Target, the GrdX protein from Eubacteriales: MEMYLLVTNNRLCFEKYRDRVRVDYLEDGSYLDVLVRARDYVQKGSRIETHPMAGSIKPNQTPFRSVLLSDRKMDGDEVIENELMIEDAVLMTKKFLSDRPVRKWDESIVNDFRQVDLELISGAIDRVV

Starting antibody Fv (each chain numbered sequentially, with H: and L: marking its residues and target residues left unprefixed): VH: QVQLQESGPGLVKPSETLSLTCTVSGFSISDYAVHWVRQAPGKGLEWLGVIDDDGYTYYNTPFTSRLTISVDTSKNQFSLKLSSVTAADTAVYYCARIDDEAFDHWGQGTLVTVSS VL: EIVLTQSPDFQSVTPKEKVTITCRASQSVWNSVHWYQQKPDQSPKLLIKHDTELQSGIPSRFSGSGSGTDFTLTINSLEAEDAATYYCQQNYNLPSTFGQGTKLEIK

Computed backbone of the complex, before any changes:
């Protein structure tokens, strides 16, 4: 039986999925913290099930990110592909945060970003659980 | 290859609005941000502001009331407007590409003189 | 706002000698100081990125060091073409800031 792991800093994702998948919830973590945590899991052999930068919203705009991982076996080419994918995502996120203005939002807009992140990840989780 | 080119009027009257354009080529503005910097004659470099390709800006504190930076992604162009200019705004104005905190490519600069 | 203070403001130097320029940040900027050369009537040119990373096409006589708050640009065996104004810069926190500049002249 395949095991799934959700890495997220989004309270809505944690609350919706905590009883359906294993969740590593970074309550006070940043977008970048989520990707770094996901990279740690990938370095230990986890497979990426959702692109770490899925969607059109940039790291300097949204404070929230969710990544779905699994223990599904990988061949050697797939291991390399997953490691490159998450490393590229971490590097690209750092550049966006350093080189562009990072907007601070009021709470109503922050809540909208929570909802968008939930909608993005829900499609993937609902297909597998 | 990577090129940035500033353009605009070289002479602006006091109290009027300085208006400049930066046209870029050789890179995607979705991949690299562009910042604005100026240099008064014989003086050092002064950072003005930055714009994200979705239009969100951050301006250096002295300029927040007078500065407007905008982008036209279809033309690969950035614009800078500085209102209510004085002689203190006489400077060479640069646009520069940033890559991982450093300005790796600069335009040639355009001198704007504020004079009656 | 992070203030960068360069030293010296001006230096007249004999060719072949070693030149050291310092940049001190008002607070820690980690490894986020970058160095530029500007010759008269030219745009600034990036020499060193992230304290120590020499850029492609820059002569090896240029080197950088430091971290935190104290940073140094070194020109080993000065050449006549190195007469210019040198700036340090940070973009660790917005607003990005530059040092006041160090002008080098050849004796």
């Amino acid at each position: 039986m395949e095991m799934y792991l959700l890495v997220t800093n989004n309270r809505l994702c944690f609350e919706k999925y905590r009883d359906r998948v294993r969740v590593d919830y970074l309550e006070d973590g940043s977008y970048l913290d989520v990707l770094v945590r996901a990279r740690d899991y990938v370095q230990k052999g986890s497979r990426i099930e959702t692109h770490p930068m899925a969607g059109s919203i940039k790291p300097n705009q949204t404070p929230f990110r969710s990544v779905l991982l699994s223990d599904r076996k990988m061949d050697g080419d797939e291991v390399i592909e997953n490691e490159l994918m998450i490393e590229d995502a971490v590097l690209m996120t750092k550049k966006f945060l350093s080189d562009r203005p990072v907007r601070k939002w009021d709470e109503s807009i922050v809540n909208d970003f929570r909802q968008v992140d939930l909608e993005l990840i829900s499609g993937a989780i609902d297909r597998v659980v | 290859q990577v090129q940035l080119q500033e353009s605009g009027p070289g002479l602006v009257k006091p109290s009027e609005t300085l208006s400049l354009t930066c046209t870029v080529s050789g890179f995607s503005i979705s991949d690299y941000a562009v910042h604005w910097v100026r240099q008064a004659p014989g003086k050092g470099l002064e950072w003005l502001g930055v714009i994200d390709d979705d239009g969100y800006t951050y301006y250096n504190t002295p300029f927040t009331s007078r500065l407007t930076i905008s982008v036209d992604t279809s033309k690969n162009q950035f614009s800078l407007k500085l209102s209510s200019v004085t002689a203190a705004d006489t400077a060479v104005y640069y646009c520069a590409r940033i890559d991982d905190e450093a300005f790796d490519h600069w335009g040639q600069g355009t001198l704007v003189t504020v004079s009656s | 706002e992070i203030v960068l203070t360069q030293s010296p403001d001006f230096q007249s130097v004999t060719p072949k000698e070693k030149v050291t320029i310092t940049c001190r940040a008002s607070q820690s900027v980690w490894n986020s100081v970058h160095w530029y050369q500007q010759k008269p009537d030219q745009s600034p040119k990036l020499l060193i990125k992230h304290d120590t990373e020499l850029q492609s096409g820059i002569p090896s006589r240029f080197s950088g060091s430091g971290s935190g708050t104290d940073f140094t640009l070194t020109i080993n065996s000065l050449e006549a073409e190195d007469a210019a104004t040198y700036y340090c810069q940070q973009n660790y926190n917005l607003p990005s800031t530059f040092g006041q500049g160090t002008k080098l002249e050849i004796k």

All the structures and binding effects described here are computed predictions, not laboratory measurements.

## Trial 1: H:58 and H:98

H:Tyr58→Gly/H:Ile98→Val is predicted to be very harmful relative to the starting design, our first incumbent. H:Ile98 in CDR-H3 rests against target Asp99, while H:Tyr58 in CDR-H2 only grazes Pro101. The variant cannot be placed reliably on the target. Valine may pack less well, or glycine may loosen its loop, but the effects cannot be separated.

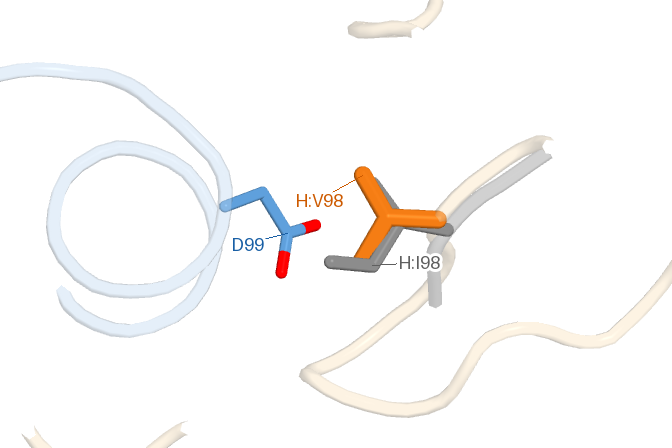
H:Ile98→Val beside target Asp99, with the old side chain gray, the new one orange and the target blue. Only one of the repeated predictions is pictured each time, with dashes for its possible hydrogen bonds; the text counts only contacts that most of the models share.

## Trial 2: H:98 and L:51

H:Ile98→Val/L:Asp51→Ala is far inferior by the score. Valine still touches target Asp99, and L:51 in CDR-L2 has no lasting target contact either way. Elsewhere, H:Asp52 loses its salt bridges to Lys58 and Arg100, H:His35 loses its hydrogen bond to the Asp99 backbone, and H:Asp100 approaches the like charge of Asp99. These changes plausibly outweigh gains such as a bridge from H:Asp54 to Lys58.

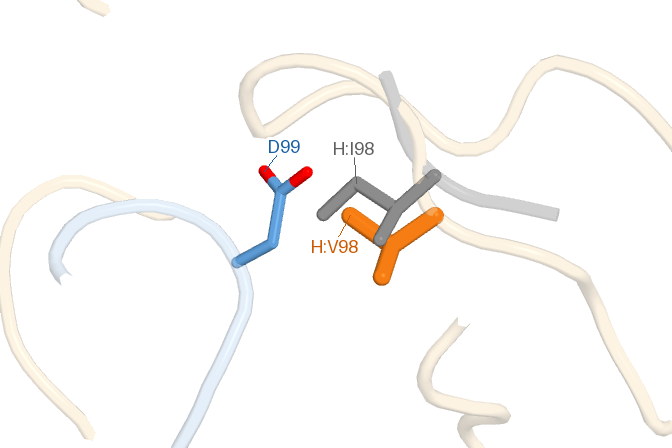
H:Ile98→Val with target Asp99.

## Trial 3: H:98 and H:100

H:Ile98→Thr/H:Asp100→Arg is predicted to destabilize the complex severely. Both original CDR-H3 residues meet target Asp99, H:Asp100 through a backbone hydrogen bond. No trustworthy arrangement emerges for the variant. Threonine makes a packing position polar, and arginine might be repelled by nearby target Lys95.

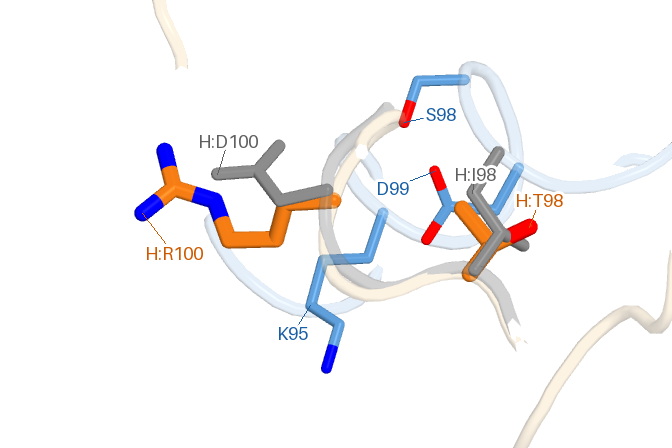
H:Ile98→Thr/H:Asp100→Arg overlaid on the incumbent's pose, with target Lys95, Ser98 and Asp99.

## Trial 4: H:98 and L:95

By the score, H:Ile98→Ser/L:Pro95→Ile is greatly inferior, so the starting design stays. The variant's placement is uncertain. Serine removes most of the hydrocarbon that lay against target Asp99. L:Pro95 has no consistent target contact, although its ring may help shape CDR-L3.

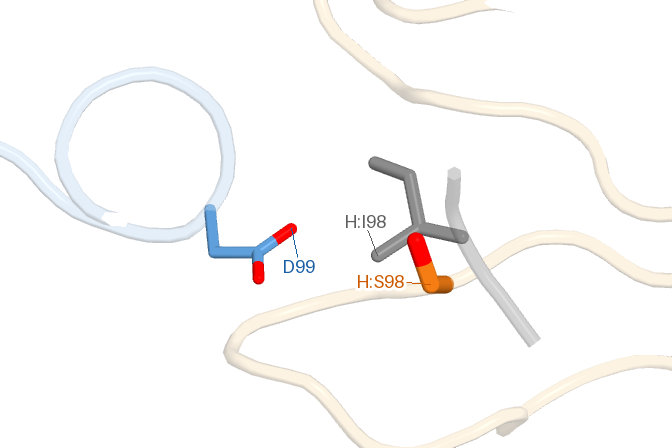
H:Ile98→Ser next to target Asp99.

## Trial 5: L:30 and L:94

L:Trp30→Asp/L:Leu94→Gln is predicted to stabilize the complex greatly and becomes the incumbent. In CDR-L1, tryptophan had no steady partner, whereas aspartate forms salt bridges with target Arg39 and Lys94 and lies against Val36. In CDR-L3, leucine merely brushed Pro101. Glutamine packs against Pro101 and Val102 and hydrogen-bonds to the backbone of Leu97, Arg100 and Val102.

A carboxylate suits a basic patch, and an amide can both donate and accept hydrogen bonds along exposed backbone, so either mutation could drive the gain. The antibody also shifts: H:Tyr56 reaches the Lys104 backbone, while H:Asp52 and H:Asp53 let go of Lys58.

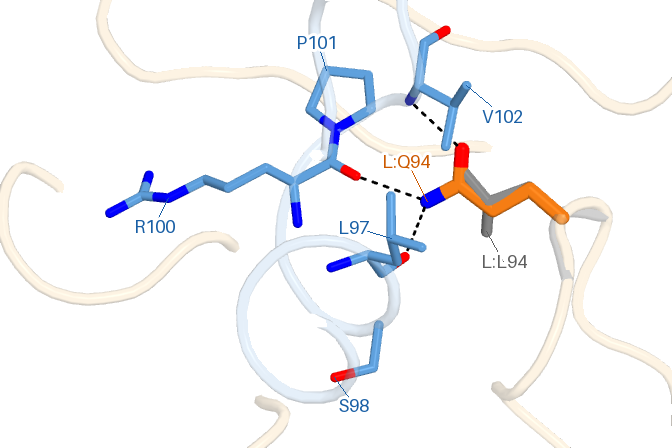
L:Leu94→Gln with target Leu97, Ser98, Arg100, Pro101 and Val102, the old binder overlaid on the new pose.

## Trial 6: H:51 and L:92

H:Ile51→Met/L:Tyr92→Phe is predicted to be strongly harmful. In the incumbent, L:Tyr92 of CDR-L3 lies against target Leu32 and Val36 and hydrogen-bonds to Asp33. Phenylalanine keeps neither the bond nor the packing, suggesting that the hydroxyl helps seat the ring. H:51 in CDR-H2 only skims Pro101 before and after, though methionine could act indirectly.

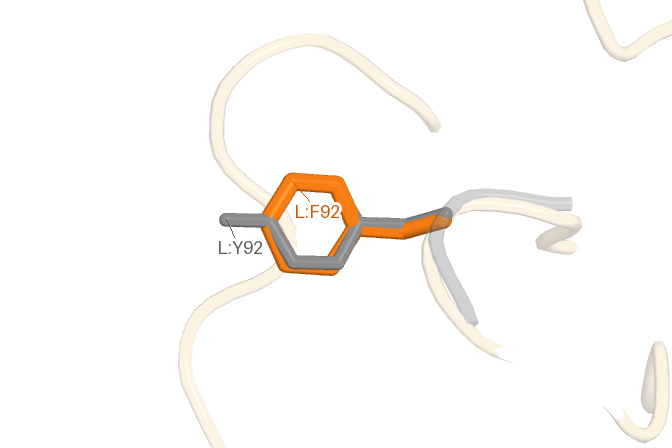
L:Tyr92→Phe, with the old binder overlaid on the new pose.

## Trial 7: H:56, L:91 and L:92

The combination H:Tyr56→Ile/L:Asn91→Phe/L:Tyr92→Asp is far inferior by the score. In a shifted pose, H:Ile56 keeps the CDR-H2 packing against target Pro101 and Arg103 and adds Gln61 and Trp105, but loses the hydrogen bond to the Lys104 backbone. L:Phe91 scarcely reaches Ser98, where asparagine had packed. L:Asp92 loses the tyrosine's contacts, perhaps because a short acid fits poorly beside Leu32, Val36 and acidic Asp33.

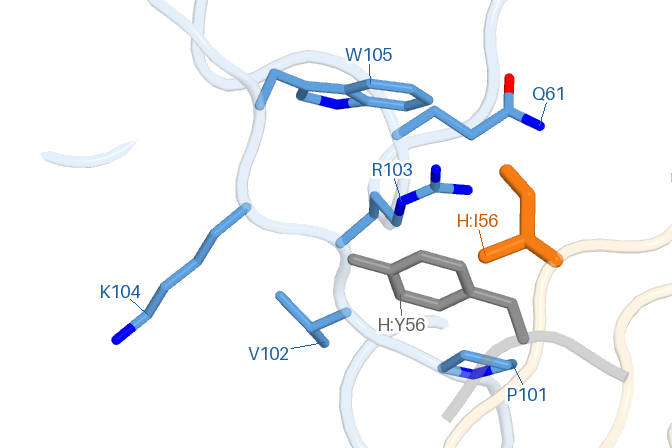
H:Tyr56→Ile among target Gln61, Pro101, Arg103, Lys104 and Trp105.

## Trial 8: H:101, L:91 and L:94

H:Glu101→Asn/L:Asn91→Lys/L:Gln94→Leu is predicted to destabilize the complex greatly. The pose moves, and H:101 in CDR-H3 trades packing against target Lys94 and Ser98 for a backbone hydrogen bond to Asp99. L:Lys91 bonds to the Ser98 backbone. Leucine cannot reproduce the hydrogen bonds of L:Gln94 and disengages, a likely cost although it is not isolated here.

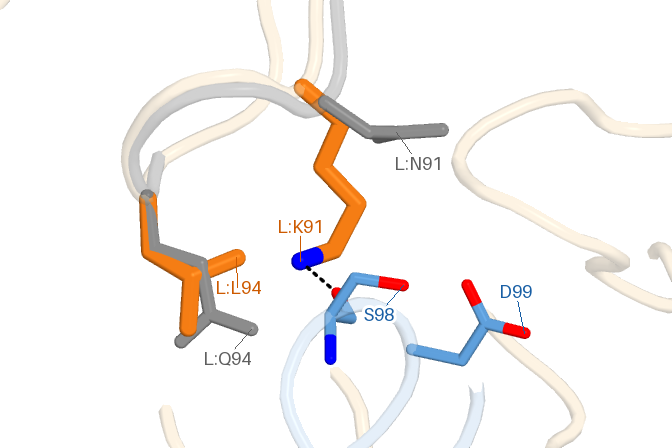
L:Gln94→Leu/L:Asn91→Lys near target Ser98 and Asp99, the old binder overlaid on the new pose.

## Trial 9: H:98 and L:31

H:Ile98→His/L:Asn31→Asp is predicted to be very harmful. With no dependable model of this complex, the reasons are guesses. Histidine puts a polar ring where isoleucine fitted against target Ser98 and Asp99. L:Asn31 in CDR-L1 hydrogen-bonded to Lys94, which an aspartate could in principle also do.

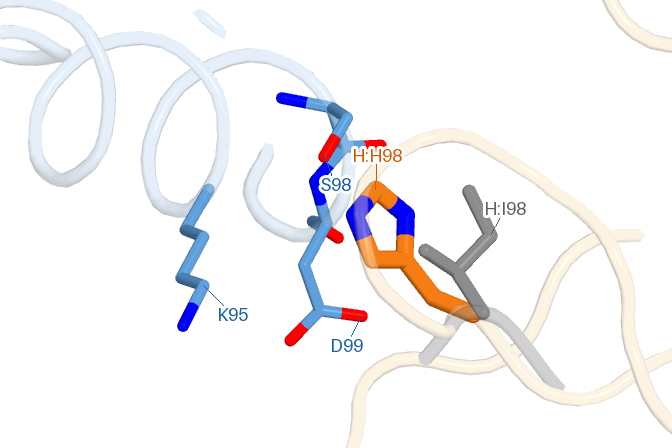
H:Ile98→His overlaid on the incumbent's pose, with target Lys95, Ser98 and Asp99.

## Trial 10: H:32, H:54 and L:30

By the score, H:Tyr32→Ile/H:Asp54→Leu/L:Asp30→Glu is much inferior. Glutamate preserves the bridges to target Arg39 and Lys94, and H:32 in CDR-H1 stays marginal. The clearest direct loss is in CDR-H2, where leucine cannot replace the salt bridge from H:Asp54 to Arg103. The hydrogen bonds from H:Tyr56 to Lys104 and L:Tyr92 to Asp33 also disappear, apparently without enough compensation from new contacts.

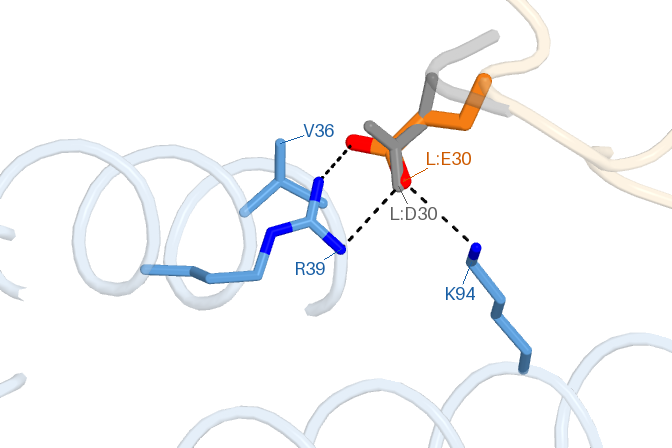
L:Asp30→Glu with target Val36, Arg39 and Lys94.

## Trial 11: H:33, L:91 and L:93

H:Ala33→Ser/L:Asn91→Ser/L:Asn93→Ser is predicted to be helpful, and all three mutations enter the incumbent. In CDR-H1, serine keeps alanine's contacts with target Asp99 and adds a hydrogen bond from its hydroxyl to that residue's backbone. L:Ser91 gives up contact with Ser98, and L:93 has no steady partner in either form. Meanwhile H:His35 bonds to Asp99, H:Asp52 bridges to Arg103, and H:Asp53 bridges to Arg100. This richer polar network may explain the gain, but no single mutation can be credited.

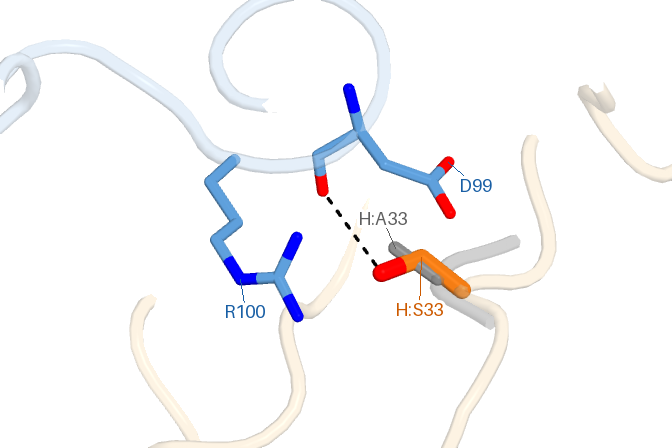
H:Ala33→Ser beside target Asp99 and Arg100.

## Trial 12: H:53, H:58 and L:30

H:Asp53→Arg/H:Tyr58→Phe/L:Asp30→Ser is inferior to the new incumbent by the score. Arginine in CDR-H2 gains a salt bridge to target Asp99 but faces the like charge of Arg100, the aspartate's former partner. H:Phe58 retains Pro101 and adds Lys104. L:Ser30 replaces the salt bridges to Arg39 and Lys94 with hydrogen bonds and leaves Val36. Poorer charge matching is a reasonable explanation.

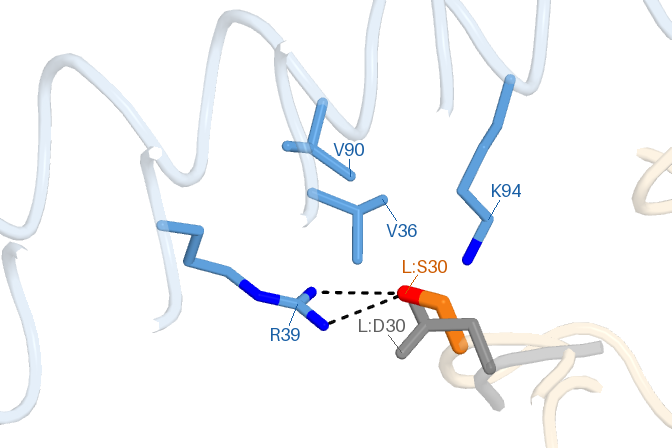
L:Asp30→Ser with target Val36, Arg39, Val90 and Lys94.

## Trial 13: L:30 and L:94

L:Asp30→Trp/L:Gln94→Leu, which restores the starting residues at both sites, is predicted to destabilize the complex severely. The variant has no convincing placement. Its hydrophobic side chains cannot supply the salt bridges to target Arg39 and Lys94 or the bonds to the backbone around Arg100, which supports the reading of trial 5.

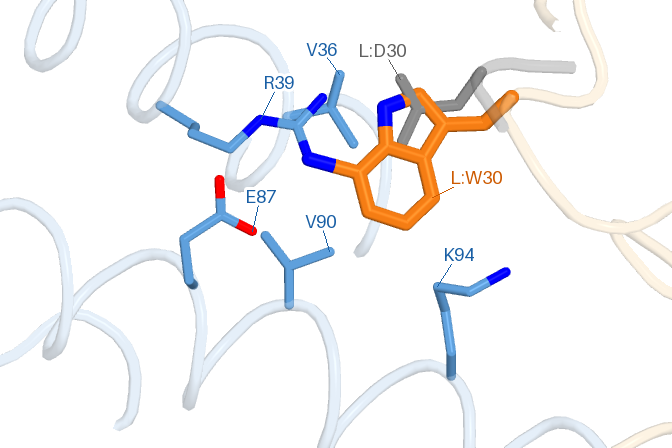
L:Asp30→Trp among target Val36, Arg39, Glu87, Val90 and Lys94.

## Trial 14: H:98 and L:92

H:Ile98→Tyr/L:Tyr92→Val is predicted to be highly harmful, and the binding geometry is unresolved. Tyrosine may be too bulky where isoleucine met target Ser98. Valine lacks both the ring that covered Leu32, Val36 and Lys94 and the hydroxyl that reached Asp33.

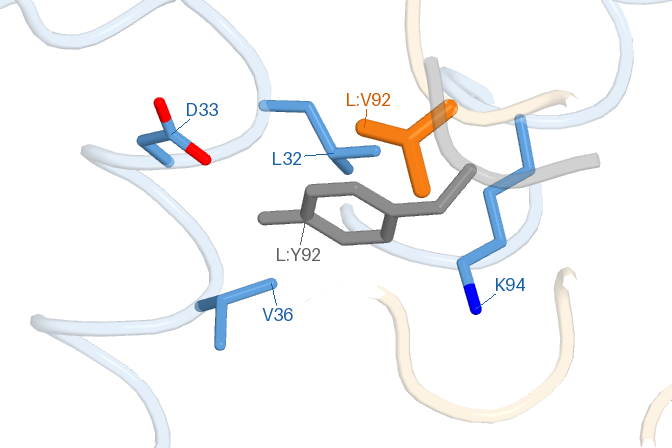
L:Tyr92→Val with target Leu32, Asp33, Val36 and Lys94.

## Trial 15: H:101, L:30 and L:31

H:Glu101→Asn/L:Asp30→Phe/L:Asn31→Asp is far inferior by the score. The replaced residues all engaged target Lys94: H:Glu101 by packing, L:Asp30 by a salt bridge and L:Asn31 by a hydrogen bond. Disrupting that cluster is a plausible cause, though the variant's pose is too uncertain to show it.

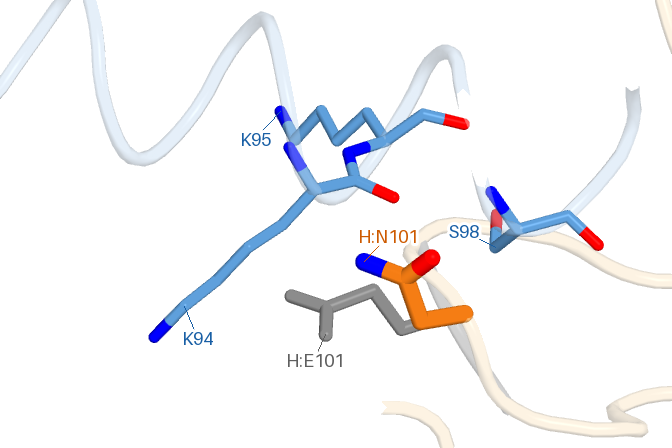
H:Glu101→Asn overlaid on the incumbent's pose, with target Lys94, Lys95 and Ser98.

## What the predictions favor

The best design comes from trial 11 and is far superior to the start by the score. It carries H:Ala33→Ser/L:Trp30→Asp/L:Asn91→Ser/L:Asn93→Ser/L:Leu94→Gln, and its interface is modelled with confidence.

Its sequence: VH: QVQLQESGPGLVKPSETLSLTCTVSGFSISDYSVHWVRQAPGKGLEWLGVIDDDGYTYYNTPFTSRLTISVDTSKNQFSLKLSSVTAADTAVYYCARIDDEAFDHWGQGTLVTVSS VL: EIVLTQSPDFQSVTPKEKVTITCRASQSVDNSVHWYQQKPDQSPKLLIKHDTELQSGIPSRFSGSGSGTDFTLTINSLEAEDAATYYCQQSYSQPSTFGQGTKLEIK

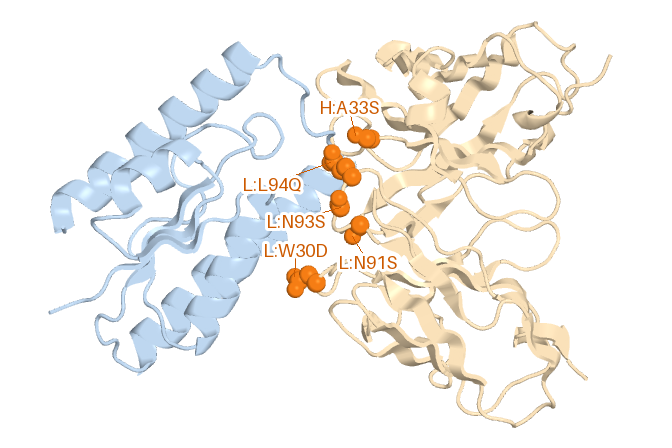
The whole final complex, with the target pale blue, the binder pale orange and side chains that differ from the start as orange spheres.

Above all, the predictions favor pairing an aspartate at L:30, facing target Arg39 and Lys94, with a glutamine at L:94 that bonds to the backbone of Leu97, Arg100 and Val102. They also favor tyrosine at L:92, with its ring on Leu32 and Val36 and its hydroxyl toward Asp33. L:Asn31, L:Ser32 and H:Glu101 complete the surroundings of Lys94.

On the heavy chain, the preferred model matches acids to the target's basic residues: H:Asp52 and H:Asp54 to Arg103, H:Asp53 to Arg100, and H:Asp100 to Lys95. Polar H:Ser33 and H:His35 hold Asp99, while H:Val50, H:Tyr56 and H:Tyr58 give Pro101 a nonpolar surface.

The predictions argue against hydrophobic residues at L:30 and L:94, against replacing L:Tyr92, and against neutralizing or reversing the interface acids. They also favor keeping H:Ile98, since every variant with a smaller, polar or aromatic residue there fared far worse. Because mutations always came in groups, each single-position preference remains an inference.